Side-chain replacements in a minibinder against a DinB family protein

An arginine stood among the valine, histidine and phenylalanine side chains of a target helix, offering both a long flank to pack against and a charged tip for hydrogen bonds. It belonged to a DinB family protein from a Trueperaceae bacterium, the target for a minibinder of 65 residues.

The target sequence was: MDTLPDGYRYRGARALVILHERHMRHFLRIWHDADAADIALPETPDEDYASRAALLRHVLRAAGRYLVWTSEQLGLPDPAIEEPPEAEAIAEGADAYLEHVLERWRTPLADVPEERFGDRTYPVWGVSSTIEGVLEHAVVHPLRHTFQLEELLADRLT

The binder began as: MDEKKEYAASYLKILARYAEQVKDPDERRKFEREVVRLRDSNLSSSGIIKEGKLLLKEILRFFSF

Folding the sequences together gives this model.
């Protein structure tokens, strides 16, 4: 599996970082399949669904934002995650950009003690959440979009 | 400790968190029961992860993000 350090103080955080990486890589693979099949996204006013490229950029950018936000709340150094390529270049740049994001995720949380992940709640996305809840959301977010694309691909066959 | 047990435990926590947030009370109770059934099952860690993904897919139909 992934070569994350064994020395995570909170093993739950290590598990979330690994699951996040797995779900992000799965999303990118399914996105490429959907793009190759010329899958149409549902028409909605949500700009994130304006094109497959917009959706890809949304998911990749969000992965960086979760870590930046978490680092700020925990008083950690800025993880220095670059902006993703623009929508016109994202399909060709996505693999390299994902590797950049995942590399930056590997270590910042390793020395954070367990209580920091659950000791406070923060206003985020119109709700209150702990740090662990935000990390769980980071894990779920790419998977939700993977499910959407998989359903569209499967519907093509029926 | 088996790393797959840690991943299965993370999936079960995620399932519980999202199931309890389903707004329709009948669907919420249904999903909460399914999460408990999975947690208490005789499945291996790999089986819990596989079935957990399927259950999470159904739960997430009730979310927009």
């Amino acid at each position: 599996m992934d070569t994350l350090p064994d020395g995570y103080r909170y093993r739950g955080a290590r598990a979330l970082v690994i699951l996040h990486e797995r779900h992000m890589r799965h999303f990118l693979r399914i996105w490429h399949d959907a793009d190759a099949a010329d899958i149409a996204l549902p028409e909605t006013p949500d700009e994130d669904y304006a094109s497959r490229a917009a959706l890809l950029r949304h998911v990749l950018r969000a992965a960086g934002r979760y870590l930046v936000w978490t680092s700020e709340q925990l008083g950690l150094p800025d993880p220095a995650i670059e902006e993703p390529p623009e929508a016109e270049a994202i399909a060709e740049g996505a693999d390299a950009y994902l590797e950049h994001v995942l590399e930056r995720w590997r270590t910042p949380l390793a020395d954070v003690p367990e209580e920091r992940f659950g000791d406070r709640t923060y206003p985020v996305w119109g709700v209150s959440s702990t740090i662990e809840g935000v990390l769980e959301h980071a894990v779920v977010h790419p998977l939700r979009h993977t499910f959407q694309l998989e359903e569209l691909l499967a519907d093509r066959l029926t | 400790m088996d790393e797959k047990k840690e991943y299965a435990a993370s999936y079960l926590k995620i399932l519980a968190r999202y199931a309890e947030q389903v707004k329709d009370p009948d669907e919420r109770r249904k999903f909460e029961r399914e999460v408990v059934r999975l947690r208490d099952s005789n499945l291996s860690s790999s089986g819990i992860i596989k079935e957990g993904k399927l259950l999470l897919k159904e739960i997430l139909r009730f979310f927009s993000f």

Every structure and every verdict on binding here came from computation, with no experiment behind it.

That arginine was the target's R144, and the binder's L60, F63 and F65 gathered around it, at the end of helix 3 and in the tail. Nearby, the binder's K57 and R61 reached target E151. Binder helix 1 ran from the target's R11 and R14, past L19 and H23, to E136, H137 and V140. Each step made one replacement in the best design so far, which I will call the template.

The first step, F65M at the binder's C terminus, was predicted to be neutral, and the template kept its phenylalanine. That residue had rested against the target's H137, V140, H141 and R144, with a backbone hydrogen bond to R144. Methionine made no lasting contact, so the contacts did not explain why so little changed.

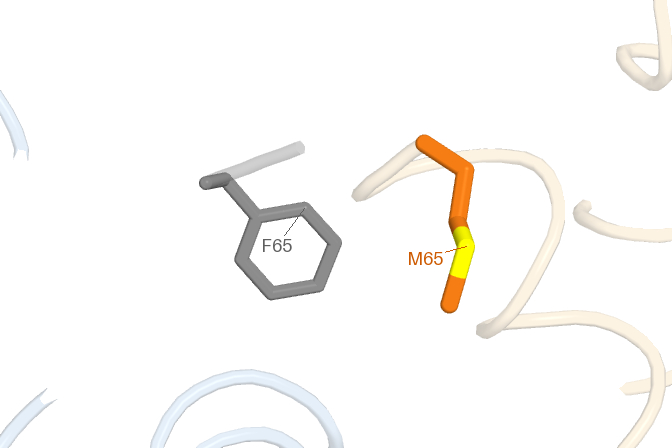
The F65M replacement, with the old binder laid onto the new pose, the old side chain gray and the new one orange; target residues, blue in close-ups, were too distant to draw. Here and below, any dashes link polar atoms that lie close in one sampled model; the text counts only contacts that most of the models share.

Next came K57I in helix 3, which was predicted to be strongly deleterious. The lysine had stretched along the target's F147 and E151, and with isoleucine the binder could not be placed reliably. A long chain with a positive tip probably suited this pairing of a ring and an acid.

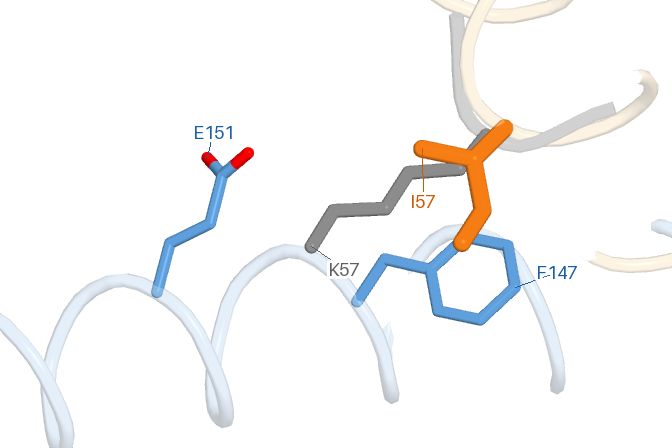
K57I, with target residues F147 and E151.

In helix 1, Y18I was also predicted to be strongly deleterious. Tyrosine had hydrogen bonded to target H137 while leaning on target V140, and the variant had no well-defined binding mode. Isoleucine was still hydrophobic, but presumably lacked the reach and the hydroxyl to serve both partners.

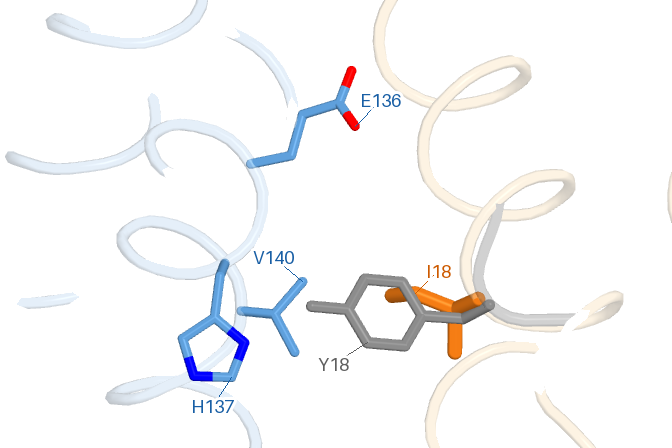
The Y18I variant laid onto the earlier design's pose, with target residues E136, H137 and V140.

Step four, E3Y near the start of helix 1, was predicted to be deleterious. The glutamate had formed a salt bridge with target R14 while lying near the negative charge of target D6. Tyrosine lay against the target's R11 and R14 and hydrogen bonded to R11. Those new contacts apparently did not make up for the added bulk or the lost salt bridge.

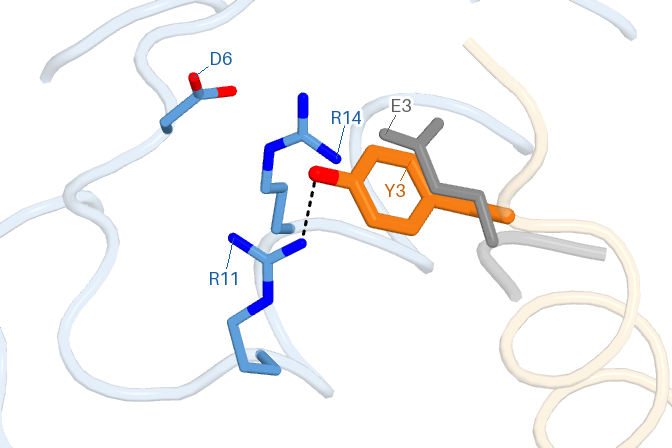
E3Y, with target residues D6, R11 and R14.

Back in helix 3, the prediction for L60E was strongly deleterious. Leucine had nestled among the target's V140, R144 and F147, and glutamate left the binder's position uncertain. Even with an arginine nearby, burying a carboxylate in this largely nonpolar patch was probably costly.

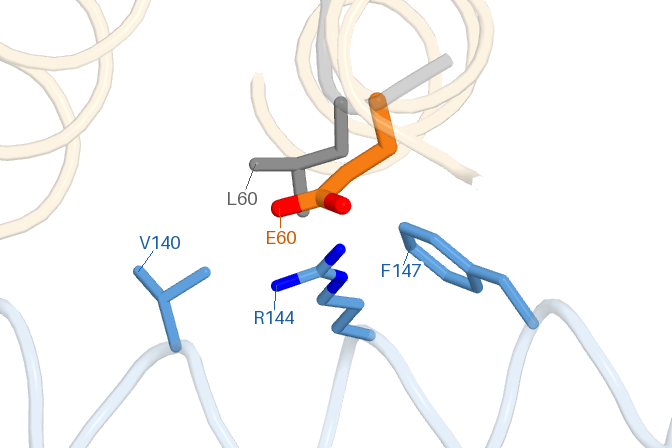
L60E, with target residues V140, R144 and F147.

One residue along, R61S was predicted to be highly deleterious too. The arginine had made a salt bridge with target E151, which a short, uncharged serine could not supply. No dependable model of the complex emerged, suggesting that the charge pair helped to position helix 3.

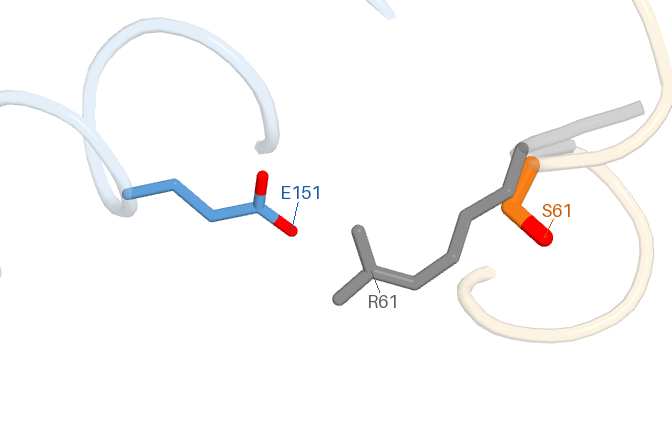
R61S, with target residue E151.

Step seven, E3T, was predicted to be strongly beneficial, and this variant became the template. Threonine gave up the salt bridge to target R14 and only grazed that residue and target R11, while the binder's R17 gained contact with target G133. Removing a negative charge near target D6 without adding tyrosine's bulk may have helped in this template.

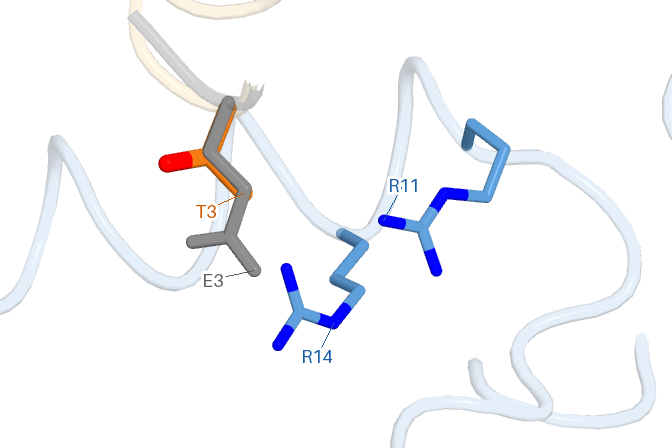
E3T, with target residues R11 and R14.

On the new template, L60Y was predicted to be strongly deleterious. Tyrosine kept leucine's contacts with target V140 and R144 but lost target F147. The binder's I14 gained target V140, but its F65 lost that contact, its R17 left target G133, and its K57 lost a salt bridge to target E151. The larger, more polar ring seemed to disturb the fit well beyond its own position.

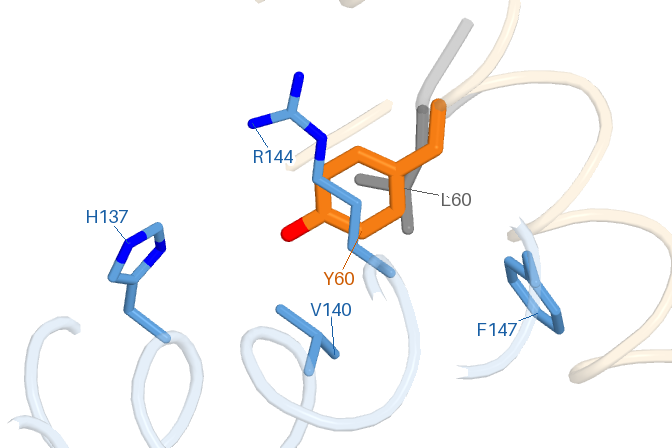
L60Y, with target residues H137, V140, R144 and F147.

In the middle of helix 1, S10L was likewise predicted to be strongly deleterious. Serine had only brushed the target's G12, A15, L16 and L19, whereas leucine pressed against A15, L16 and L19. Meanwhile the binder's E6 lost its packing against target R11, its K13 lost a hydrogen bond to target Y10, and its I14 parted from target V139. Leucine may have acted as a wedge under the helix.

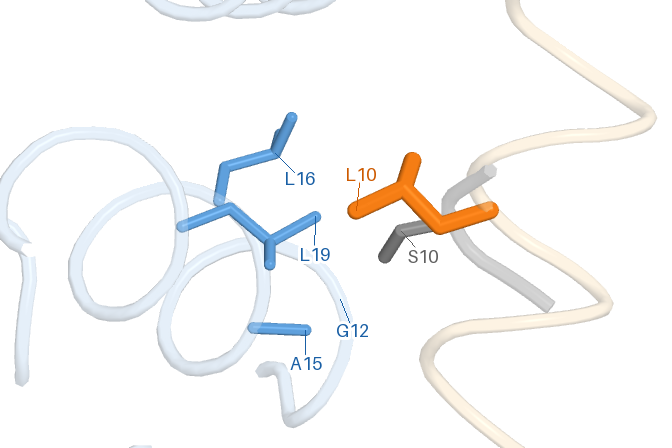
S10L, with target residues G12, A15, L16 and L19.

A turn further along, I14L was predicted to be highly deleterious. Isoleucine had sat against the target's E136 and V139, and its isomer gave no trustworthy placement of the binder. Since the two residues are equally large and similarly hydrophobic, the position of the branch was the likely issue.

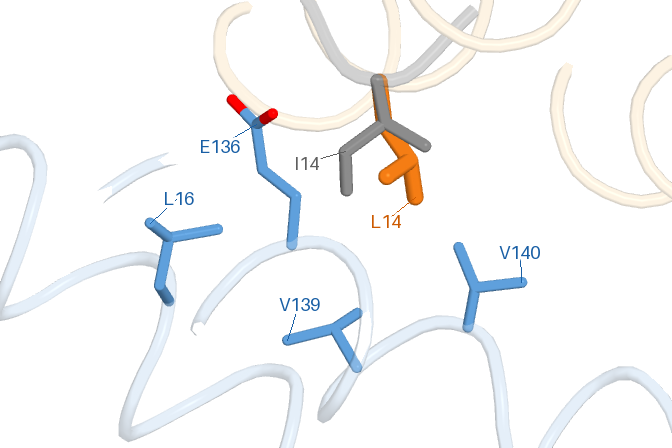
I14L, with target residues L16, E136, V139 and V140.

Step eleven tried K57I on the template carrying T3, and it was again predicted to be strongly deleterious. This time the contacts could be read. Lysine had both lain against target E151 and formed a salt bridge with it, whereas isoleucine retained only target F147. The binder's Y7 also lost target L19, and its R17 lost target G133. Hydrophobic contact alone appeared insufficient here.

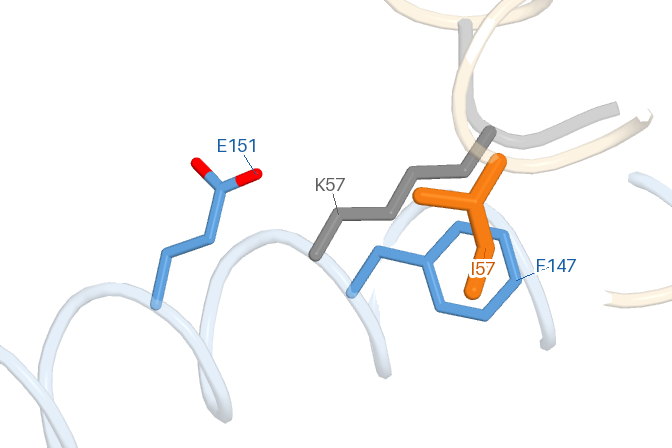
K57I, beside target residues F147 and E151.

The charge reversal R61E was predicted to be strongly deleterious. The salt bridge with target E151 became a close approach of like charges, and the binder's F65 slipped off target V140 and H141. Together with the serine result, this pointed to a need for positive charge at position 61.

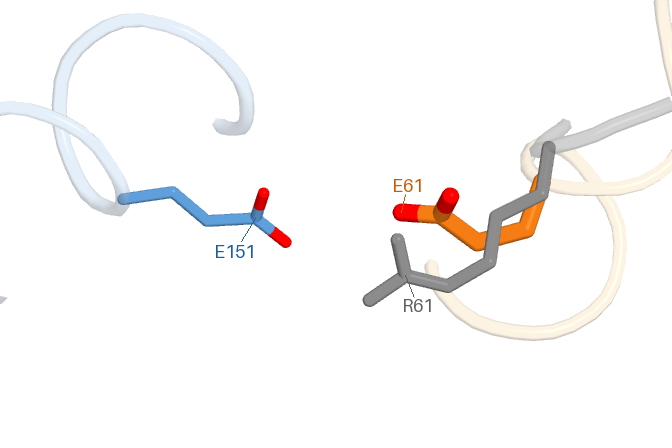
R61E, with target residue E151.

Step thirteen, S10A, was predicted to be beneficial and was carried into the template. Like serine, alanine made only light contact with the target's A15, L16 and L19, so no new contact explained the gain. It plausibly helped by favoring the helix and removing a hydroxyl from a nonpolar surface while, unlike leucine, staying small.

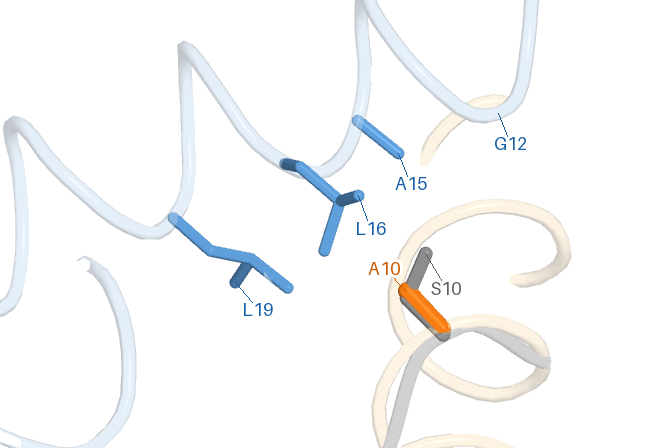
S10A, with target residues G12, A15, L16 and L19.

With that alanine in place, the reversion T3E was predicted to be neutral, and threonine stayed. Its glancing contacts gave way once more to the salt bridge with target R14 and the like charge near target D6. The contacts did not explain why the same choice had mattered so much earlier. Any penalty for glutamate seemed to depend on the rest of the binder.

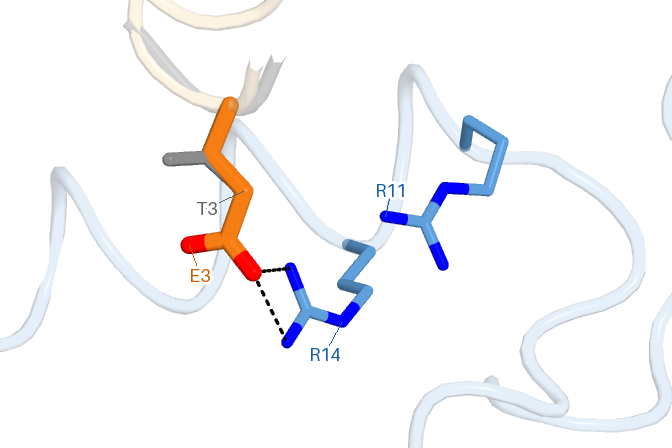
T3E, with target residues R11 and R14.

Then L60F in helix 3 was predicted to be deleterious. Phenylalanine met the target's V140, R144 and F147, as leucine had, but the binder's Y18 lost its hydrogen bond to target H137 and its F65 lost target H141. Even a nonpolar ring was probably too bulky to leave the neighboring contacts intact.

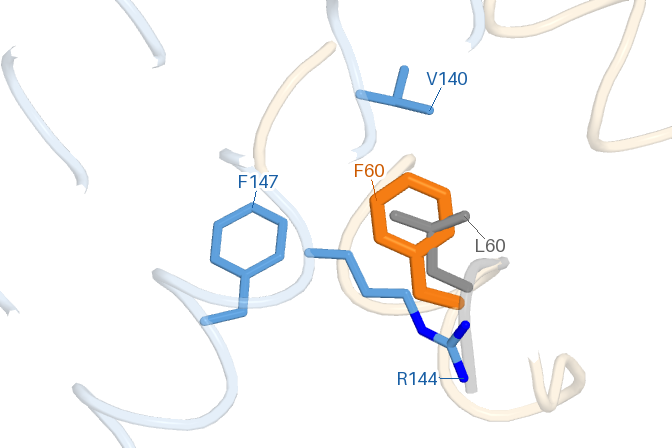
L60F, with target residues V140, R144 and F147.

For K57F, the prediction was strongly deleterious. The ring preserved lysine's packing against the target's F147 and E151 but could not form the salt bridge. As with isoleucine, the missing positive charge was the likeliest cause.

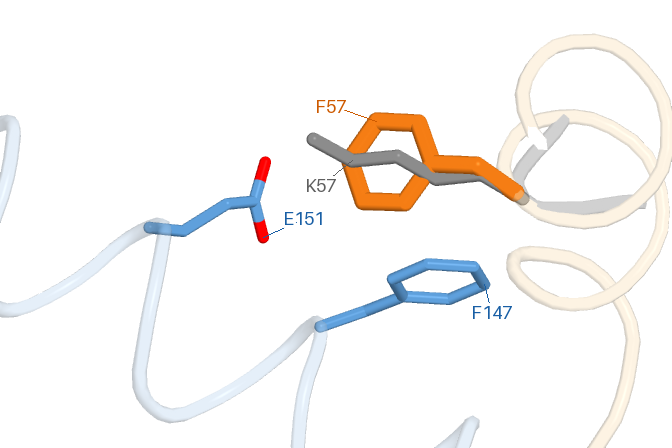
K57F, with target residues F147 and E151.

Step seventeen repeated Y18I on the template carrying T3 and A10, where it was still predicted to be strongly deleterious. Isoleucine kept neither the hydrogen bond to target H137 nor the contact with target V140, and found no stable partner. The backbone of binder F63 also lost its hydrogen bond to target R144, hinting that the tyrosine helped to seat the tail.

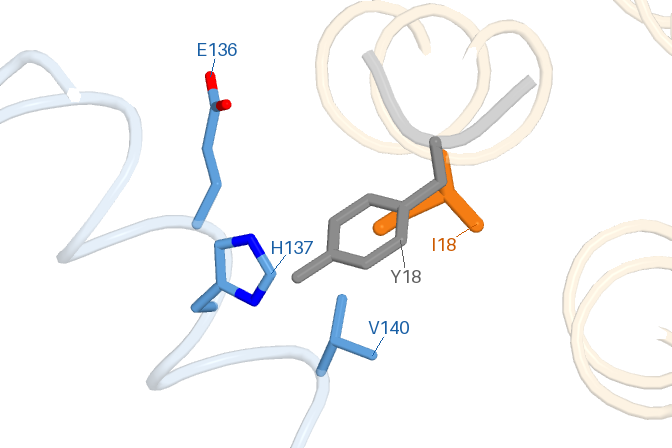
Y18I, with target residues E136, H137 and V140.

At the same position, Y18T was predicted to be highly deleterious as well. Threonine scarcely reached target V140 and made no bond to target H137, and the backbones of binder F63 and F65 both let go of target R144. A hydroxyl on so short a side chain apparently could not stand in for tyrosine's.

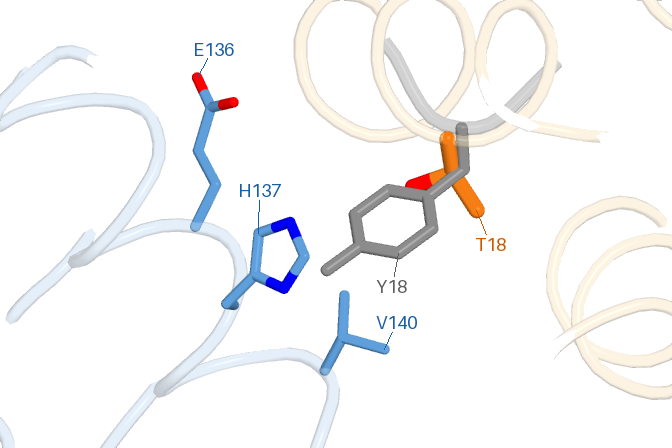
Y18T, with target residues E136, H137 and V140.

Step nineteen, Y11K in helix 1, was predicted to be strongly deleterious. Tyrosine had covered the target's L19 and H23 and hydrogen bonded to H23, whereas lysine only skimmed them. The binder's E6 gained a salt bridge to target R14 and its L56 met target L143, while its R17 lost target G133. Those gains seemed a poor exchange for the ring and its hydrogen bond.

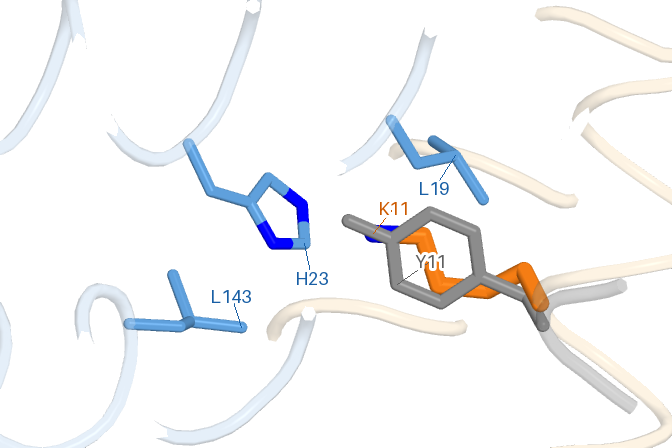
Y11K, with target residues L19, H23 and L143.

The best design overall therefore carried E3T and S10A. Together they were predicted to be strongly beneficial relative to the start, and the interface was modelled with confidence.

Its sequence was: MDTKKEYAAAYLKILARYAEQVKDPDERRKFEREVVRLRDSNLSSSGIIKEGKLLLKEILRFFSF

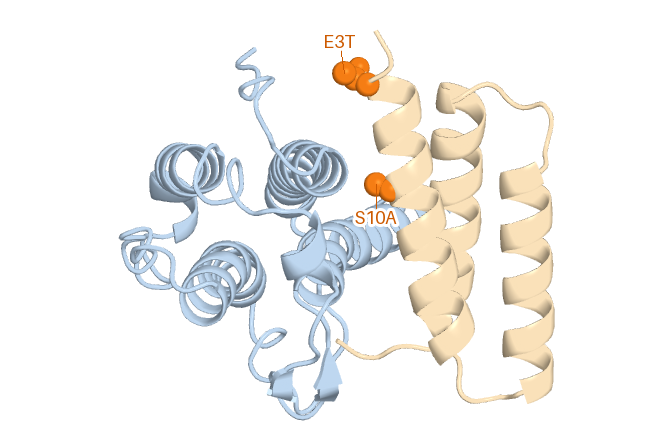
The whole final complex, with the target pale blue, the binder pale orange and the side chains that differ from the start as orange spheres.

So what did this target want from a binder? Along helix 1, the predictions favored tyrosines at 11 and 18, each combining nonpolar packing with a hydrogen bond to a target histidine, and isoleucine at 14 against target E136 and V139. They preferred a small alanine at 10. At position 3 they favored threonine over the starting glutamate, though the advantage vanished once alanine occupied position 10. The binder's E6, K13 and R17 supplied salt bridges and its Y7 supplied packing, but these were never varied.

Along helix 3, the predictions favored leucine at 60, against target V140, R144 and F147, and long, positive side chains at 57 and 61, facing target E151. The tail bonded to target R144 through its backbone, although position 65 tolerated methionine. The changes to avoid, by these predictions, were removing either positive charge, putting an acid or an aromatic ring at 60, adding bulk at 3 or 10, moving the branch at 14, and trading the tyrosines at 11 or 18 for side chains that could not bond to their histidines.